Q: The target is a NIPSNAP domain-containing protein from Bacilli: MFYRRKFYIVKNEFVEVFNAHFNENNLPNQIKHGARLLGRWMIPNDETTTEIFAIWEYDSYEKYKEIEANVRGDQEHVSKVNAWYDEHGGRDYVIKNYLLEVRSEQIETTLKRG
The starting binder is an antibody Fv: VH: QVQLQESGPGLVKPSETLSLTCTVSGFSVRYHYLHWVRQAPGKGLEWLGVISNKRRTKYNTPFTSRLTISVDTSKNQFSLKLSSVTAADTAVYYCARQWNNAIDHWGQGTLVTVSS VL: EIVLTQSPDFQSVTPKEKVTITCRASQSAQTPLHWYQQKPDQSPKLLIKHMVDLDSGIPSRFSGSGSGTDFTLTINSLEAEDAATYYCQQEYIGLPTFGQGTKLEIK

Backbone model:
Amino acid sequence: MFYRRKFYIVKNEFVEVFNAHFNENNLPNQIKHGARLLGRWMIPNDETTTEIFAIWEYDSYEKYKEIEANVRGDQEHVSKVNAWYDEHGGRDYVIKNYLLEVRSEQIETTLKRG
Amino acid sequence: QVQLQESGPGLVKPSETLSLTCTVSGFSVRYHYLHWVRQAPGKGLEWLGVISNKRRTKYNTPFTSRLTISVDTSKNQFSLKLSSVTAADTAVYYCARQWNNAIDHWGQGTLVTVSS
Amino acid sequence: EIVLTQSPDFQSVTPKEKVTITCRASQSAQTPLHWYQQKPDQSPKLLIKHMVDLDSGIPSRFSGSGSGTDFTLTINSLEAEDAATYYCQQEYIGLPTFGQGTKLEIK
Repeated sequence: MFYRRKFYIVKNEFVEVFNAHFNENNLPNQIKHGARLLGRWMIPNDETTTEIFAIWEYDSYEKYKEIEANVRGDQEHVSKVNAWYDEHGGRDYVIKNYLLEVRSEQIETTLKRG
Repeated sequence: QVQLQESGPGLVKPSETLSLTCTVSGFSVRYHYLHWVRQAPGKGLEWLGVISNKRRTKYNTPFTSRLTISVDTSKNQFSLKLSSVTAADTAVYYCARQWNNAIDHWGQGTLVTVSS
Repeated sequence: EIVLTQSPDFQSVTPKEKVTITCRASQSAQTPLHWYQQKPDQSPKLLIKHMVDLDSGIPSRFSGSGSGTDFTLTINSLEAEDAATYYCQQEYIGLPTFGQGTKLEIK
């Protein structure tokens, strides 16, 4: 098993828009290509920002890479994502003003399966 | 626009502590992983350490006993202290920020010479 | 611990040539690899992130590829301003490591 944590610090005013984008665009495309979401959560970070993170499960690192390549190669999805950014001021604008930190991290489970 | 600028003494005596400050603009030190990297004259890049947005530090193994990285959020600055310096610590020192797992912006660098 | 070994250390190149620089990891880190460009007397600049993604403003003549332990930076039609030292960088167990650098000079 290969586990990945996707982590964000997002400005509060953009949280609803960002979560809608995930649910409507990113999640369906990830599932289409075989990714499994274990969960996605948010918690206040400070008075102007929210911490958001998601945990993804893959059969292996090689499977993760295969799925990522398929996601990147899905032109219909890429077009939807680009249009979403353009609707909100463009990729550079959204990143500068709203997505204050982004990380993708390999993580390991501490649990054993019987 | 994102900018980082190193400042501090350009000359440090052997056995003393090298102290540098990175002043940033266009982003807040509160939310980023922040790095120090150095480059000895004519040599490659050597990663020194990082401080996370939760103020946790990680240092390259040779420096764990001599290096301290800290953040001052009120001044939007982060700092490096390297104790017990020798001539081998002569280098250009860079501060840099991380976004989306890559070191996406670097300071201009400052030369620190360790000499008697 | 991971060691990134670049090839070649140095190459004298002609404009318009295709140039290939390799980076080999001593073991698979299962993390993205990044490329940086450092022109003479300048600080490093992010060139390619996550093996393949050009950073903003980077010309399309640059491309990256690779996986596992073997990674490649390609300049498809070299220009004079591409004379620089190129570094690969990868994180292993939270420790960023740079390759030793590849210096390109114009003939």
Where do they meet?

A: Mainly along the target's stretch from L99 to S104, most of it strand, with nearby strands and helices completing the site. Binder residues carry a VH or VL label, and numbering runs sequentially along each chain instead of following an antibody scheme. All structures and outcomes here come from predictions of the interface, not from measurements.

Q: How does a design with VH W99Y in CDR-H3 and VL D53Y in CDR-L2 fare?

A: It underperforms badly in silico. In the parent sequence, meaning the best design so far, VH W99 rests against target I95 and V102 and hydrogen-bonds to the L99 backbone, while VL D53 forms a salt bridge with target R72. One ring shrinks and a charge disappears, but the variant has no reliable pose, and neither mutation can be singled out.

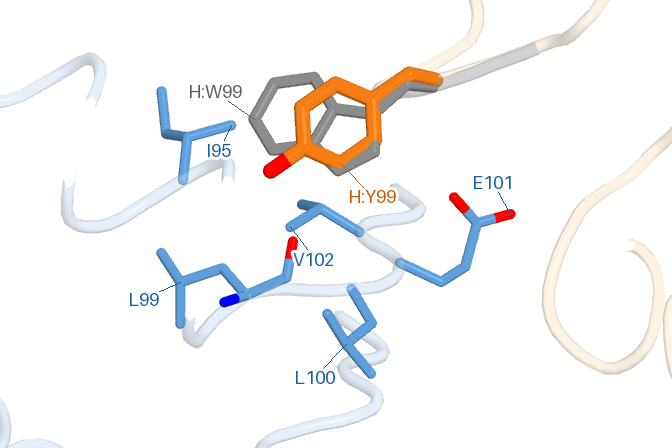
VH W99Y is overlaid on the parent pose near target I95, L99 and V102, with the old side chain gray, the new one orange and target residues blue. Dashes in these pictures mark polar contacts in a single prediction; only those that persist from model to model count as bonds in the text.

Q: What about VL A29Y in CDR-L1?

A: It comes out behind in the prediction. The alanine only grazes target Q106. A bulky tyrosine might disturb the loop, but its placement is uncertain, so the contacts offer no explanation.

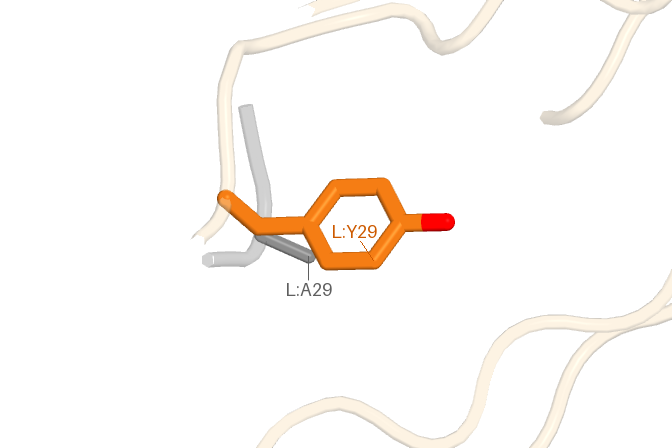
VL A29Y is overlaid on the parent pose, with no target residue near enough to draw.

Q: And VH Y31H together with VH Y33F, both in CDR-H1?

A: The calculation strongly disfavors the pair. VH Y31 nestles among target I9, D46, T49 and L100 and hydrogen-bonds to D46, while VH Y33 lies against target R103. Both hydroxyls go and one ring gets smaller. No dependable pose emerges, and either mutation could be responsible.

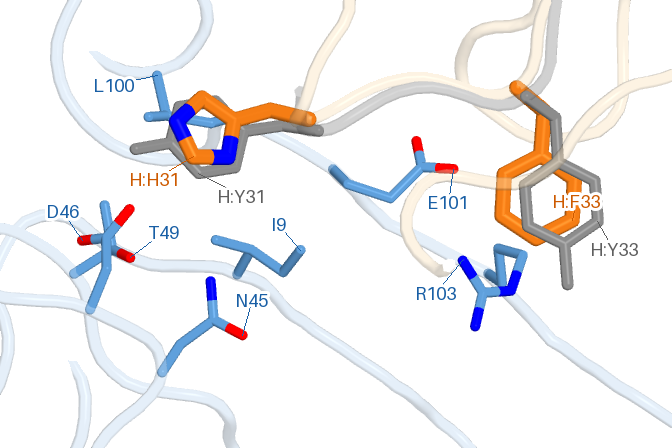
VH Y31H and Y33F are superimposed on the parent pose beside target I9, D46, L100 and R103.

Q: What does VL Q30F do in CDR-L1?

A: The modelled interface deteriorates sharply. The glutamine leans on target Y61 and hydrogen-bonds to Q106. Phenylalanine is bulkier and cannot make that bond. Either difference may matter, though the variant's position is unresolved.

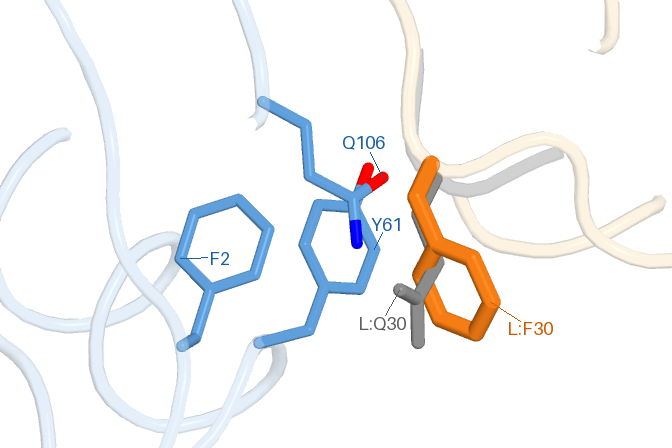
VL Q30F is laid over the parent pose near target F2, Y61 and Q106.

Q: How about VH Q98Y in CDR-H3?

A: This design falls far behind in the prediction. The glutamine only brushes target E101 and R103, so there is little direct contact to lose. A large ring may not fit here, but there is no trustworthy pose to confirm it.

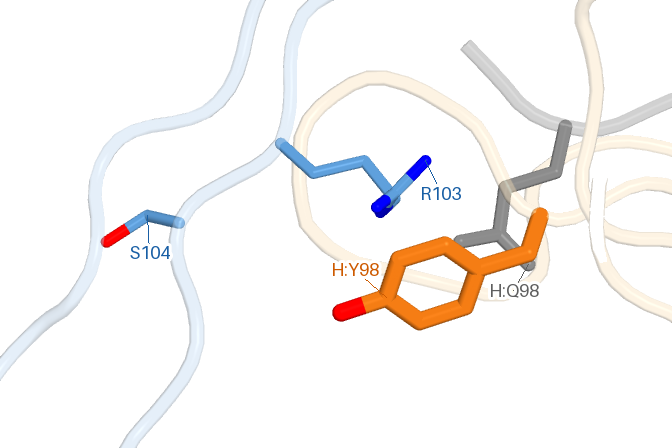
VH Q98Y is shown with target R103 and S104.

Q: And VH N101Q in the same loop?

A: It is heavily disfavored by the calculation. The asparagine hydrogen-bonds to the backbone of target S104. Glutamine carries the same amide one carbon farther out, and the complex no longer settles convincingly, which suggests that reach matters.

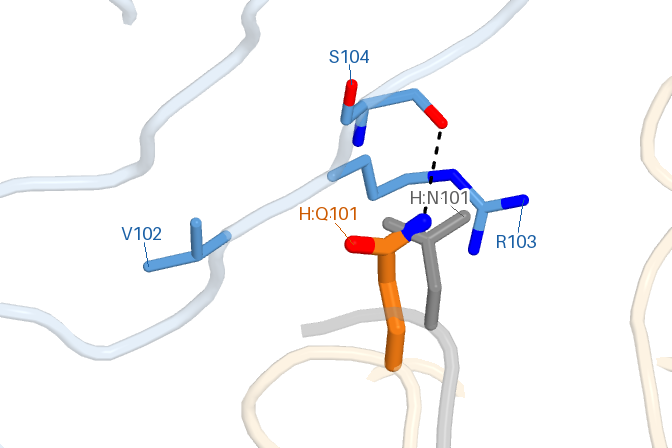
VH N101Q appears beside target V102, R103 and S104.

Q: What happens with VH R30I in CDR-H1?

A: It underperforms by a wide margin in silico. The arginine forms a salt bridge with target D46, which a short hydrophobic side chain cannot do. That loss plausibly explains why the variant cannot be placed with confidence.

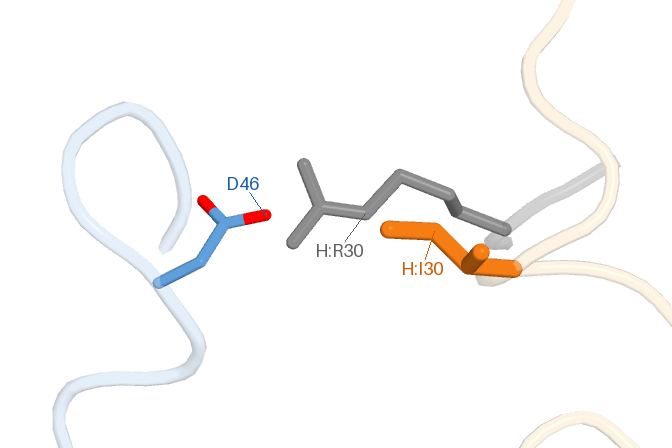
VH R30I is overlaid on the parent pose next to target D46.

Q: And VH K54A in CDR-H2?

A: The modelled interface deteriorates greatly. The lysine pairs with target E51, whereas alanine has neither the charge nor the reach. The pose becomes uncertain, consistent with this salt bridge helping to hold the antibody in place.

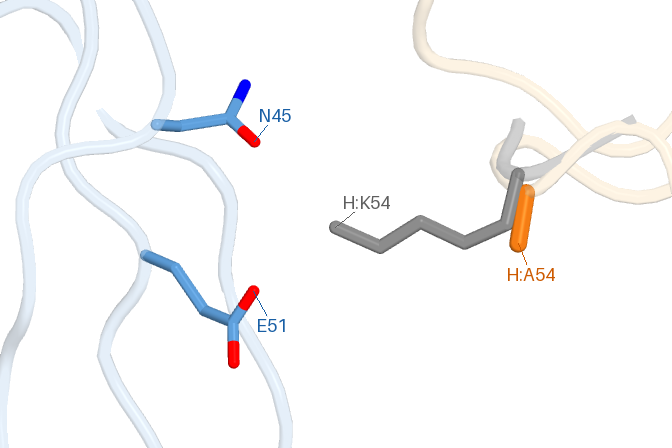
VH K54A is superimposed on the parent pose near target N45 and E51.

Q: What does VH Y31F do on its own?

A: It comes out far behind in the prediction. Phenylalanine keeps the ring and lacks only the hydroxyl, yet gives no reliable pose. This points to the tyrosine's hydrogen bond with target D46 as an important contact.

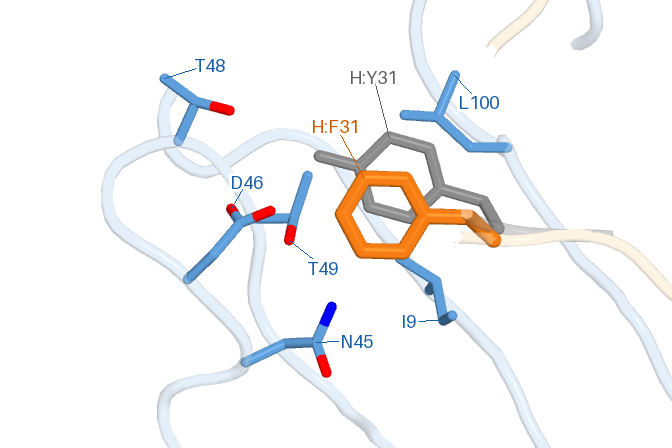
VH Y31F is laid over the parent pose among target I9, D46, T49 and L100.

Q: How does VH Q98E fare?

A: It outperforms the parent sequence in silico and is carried forward. Glutamate is about the size of glutamine, but turns a glancing contact with target R103 into a salt bridge. VH N53 loses its hydrogen bond to that arginine, apparently a worthwhile trade. Set beside the tyrosine result, this suggests the position suits a complementary charge without added bulk.

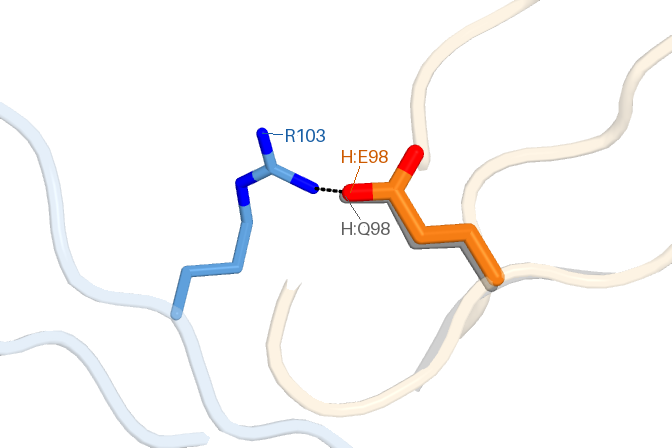
VH Q98E is shown with target R103.

Q: What about VH W99Y combined with VL I93R in CDR-L3?

A: The calculation favors this design, and both mutations join the parent sequence. VH Y99 keeps the tryptophan's contacts with target I95 and V102 and its hydrogen bond to the L99 backbone, and also lies against L100 and E101. Neither residue at VL 93 makes lasting contact with the target.

A closer fit along the strand is a plausible reason, although neither mutation is tested alone. Tyrosine is evidently acceptable at VH 99 here, so its earlier poor showing may reflect VL D53Y or the different background.

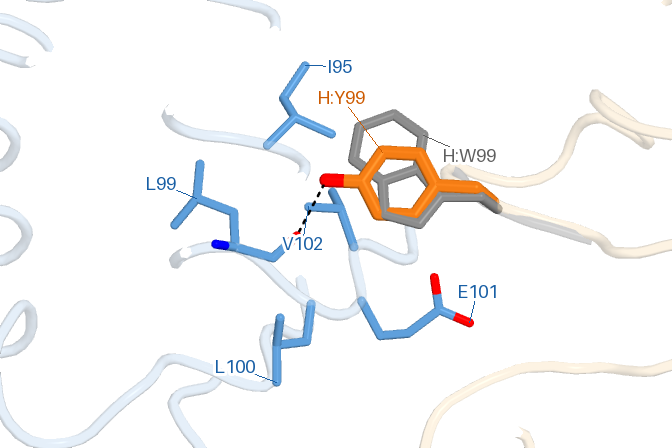
VH W99Y appears beside target I95 and L99 through V102.

Q: And VL M51D in CDR-L2?

A: The modelled interface improves, and the mutation is kept. Methionine has no consistent partner on the target, whereas aspartate forms a salt bridge with K65 on a target helix. The gain probably comes from giving that lysine an opposite charge at a previously idle position.

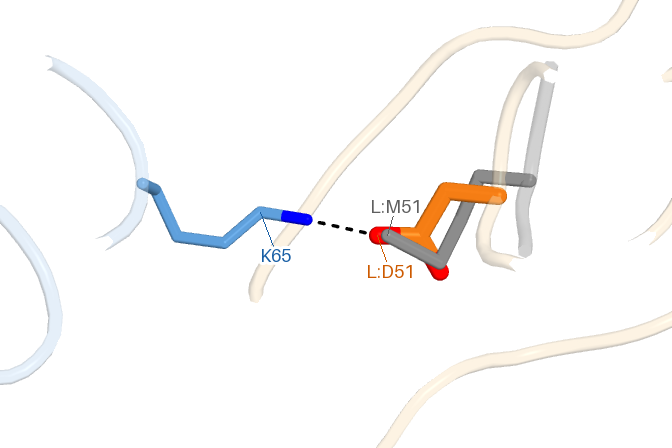
VL M51D is shown with target K65.

Q: What does VH N53M do in CDR-H2?

A: It comes out about level in the prediction, so the parent sequence stays. The asparagine now only skims target F7 and I9, while methionine settles against F7 and E101. The added packing brings no clear benefit, and the contacts do not show why.

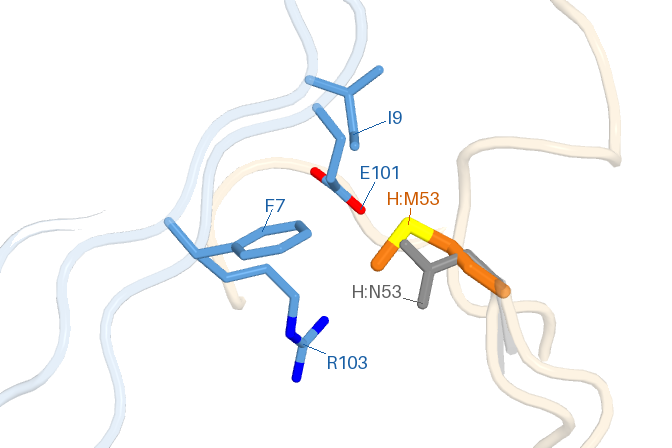
VH N53M appears among target F7, I9, E101 and R103.

Q: How about VH N101T?

A: It underperforms in silico. In the current parent sequence, the asparagine rests on target R103 and hydrogen-bonds to the S104 backbone. Threonine loses both interactions and only grazes V102 and S104. Since the longer glutamine and the shorter, branched threonine both fall behind, asparagine seems to put its polar group at just the distance needed.

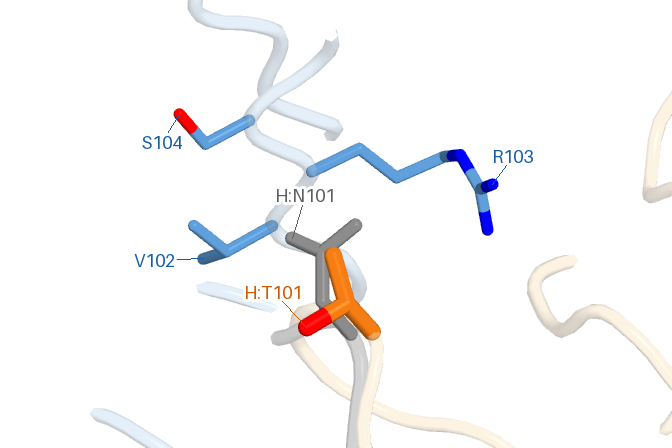
VH N101T is shown beside target V102, R103 and S104.

Q: And VH G26W in CDR-H1?

A: The modelled interface rates about the same, and the mutation is not kept. Glycine scarcely reaches target K96, while tryptophan lies against it. This contact may be too peripheral to matter, or its benefit may be offset by losing glycine's backbone freedom.

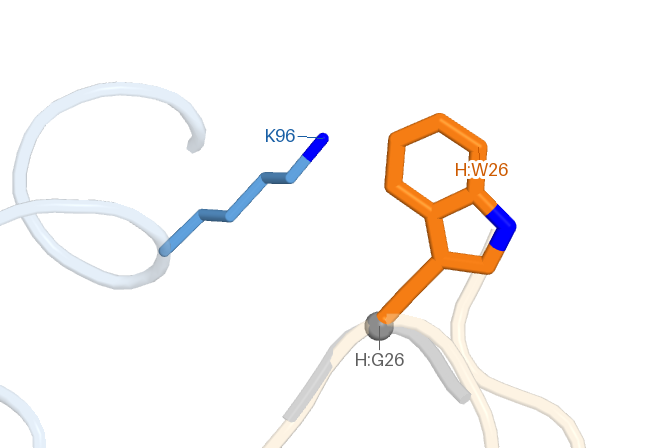
VH G26W appears next to target K96.

Q: What happens with VH Y31D?

A: The calculation strongly disfavors it. The tyrosine's packing and hydrogen bond give way to a negative charge close to target D46. Repulsion between the two acids probably compounds the loss of the ring.

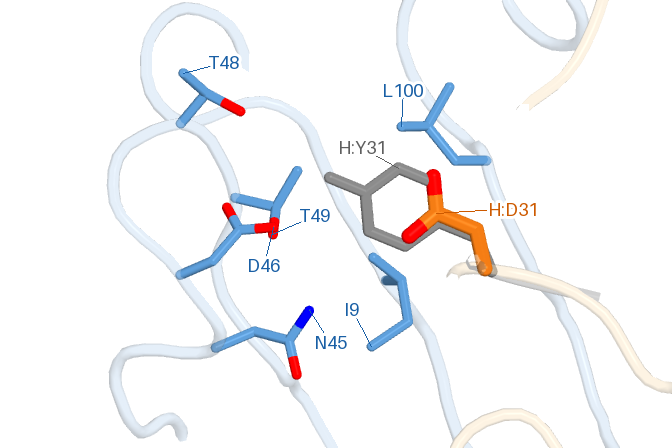
VH Y31D is shown among target I9, D46, T49 and L100.

Q: And VH Y31L?

A: It comes out behind in the prediction. Leucine still meets target L100, but gives up I9, D46 and T49, including the hydrogen bond. A hydrophobic side chain seems to do only part of tyrosine's job. The drop is smaller than with phenylalanine, but the parent sequences differ, so the two cannot be ranked directly.

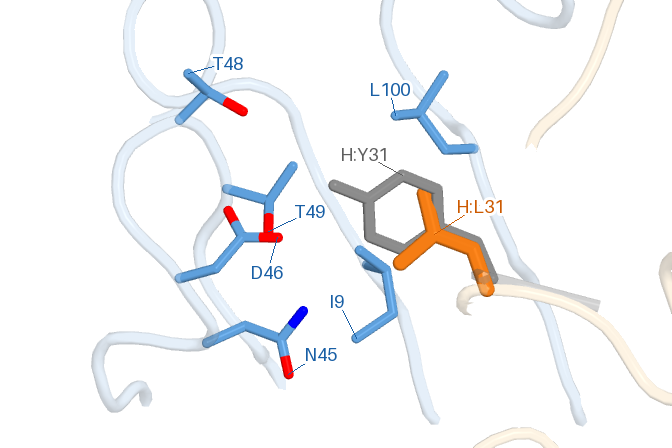
VH Y31L appears among target I9, D46, T49 and L100.

Q: What about VH Y33H with VL S56T in CDR-L2?

A: The pair roughly ties with the parent sequence in silico and is not adopted. VH H33 keeps the tyrosine's packing against target R103 and adds a hydrogen bond to it. VL T56 loses the serine's faint contact with target D92. Both mutations may be neutral, or their effects may cancel.

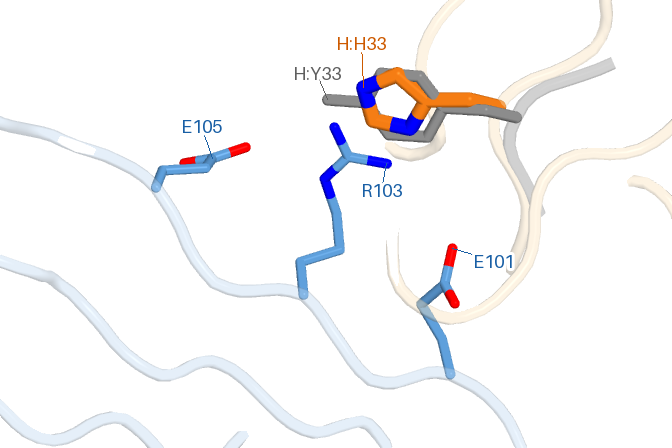
VH Y33H is shown with target E101, R103 and E105.

Q: Which design ranks highest overall?

A: The one carrying VH Q98E, VH W99Y, VL M51D and VL I93R. It comes out far ahead of the start in the prediction, with a confidently modelled interface. Its sequence is: VH: QVQLQESGPGLVKPSETLSLTCTVSGFSVRYHYLHWVRQAPGKGLEWLGVISNKRRTKYNTPFTSRLTISVDTSKNQFSLKLSSVTAADTAVYYCAREYNNAIDHWGQGTLVTVSS VL: EIVLTQSPDFQSVTPKEKVTITCRASQSAQTPLHWYQQKPDQSPKLLIKHDVDLDSGIPSRFSGSGSGTDFTLTINSLEAEDAATYYCQQEYRGLPTFGQGTKLEIK

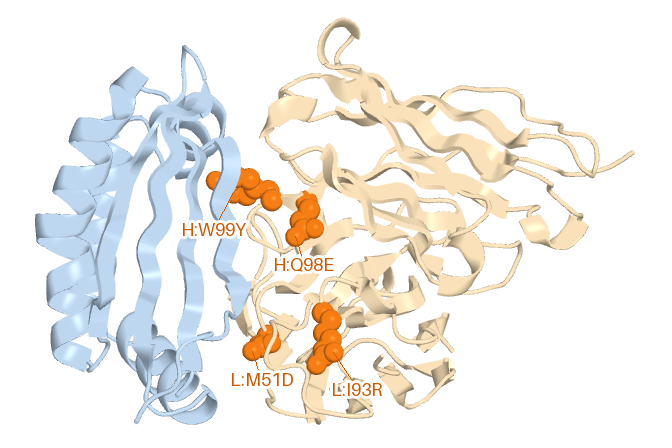
The whole complex shows the target in pale blue and the binder in pale orange, with side chains that differ from the start as orange spheres.

Q: So what does this target want from a binder?

A: The predictions favor a close fit along target L99 to S104, with hydrogen bonds to its backbone. VH Y99 bonds to target L99, VH H32 to L100, VH N100 to V102 through its own backbone, and VH N101 to S104. Aromatic rings supply much of the packing: VH Y99 along that stretch, VH Y33 on target R103, and VH Y31 between I9, T49 and L100, with a hydrogen bond to D46. VL Q30 adds contact with target Y61.

Around this core, they favor matched charges: basic VH R30 and K54 opposite target D46 and E51, and acidic VH E98 and VL D51 opposite target R103 and K65. The starting salt bridge from VL D53 to target R72 is not among the final contacts, and the role of VL R93 remains unclear.

The calculation disfavors removing either of those VH positive charges, replacing VH Y31 (especially with an acid), changing the reach of VH N101, or putting the tested aromatic rings at VH 98 or VL 30. Extra packing at VH 26 or VH 53 brings no clear predicted gain.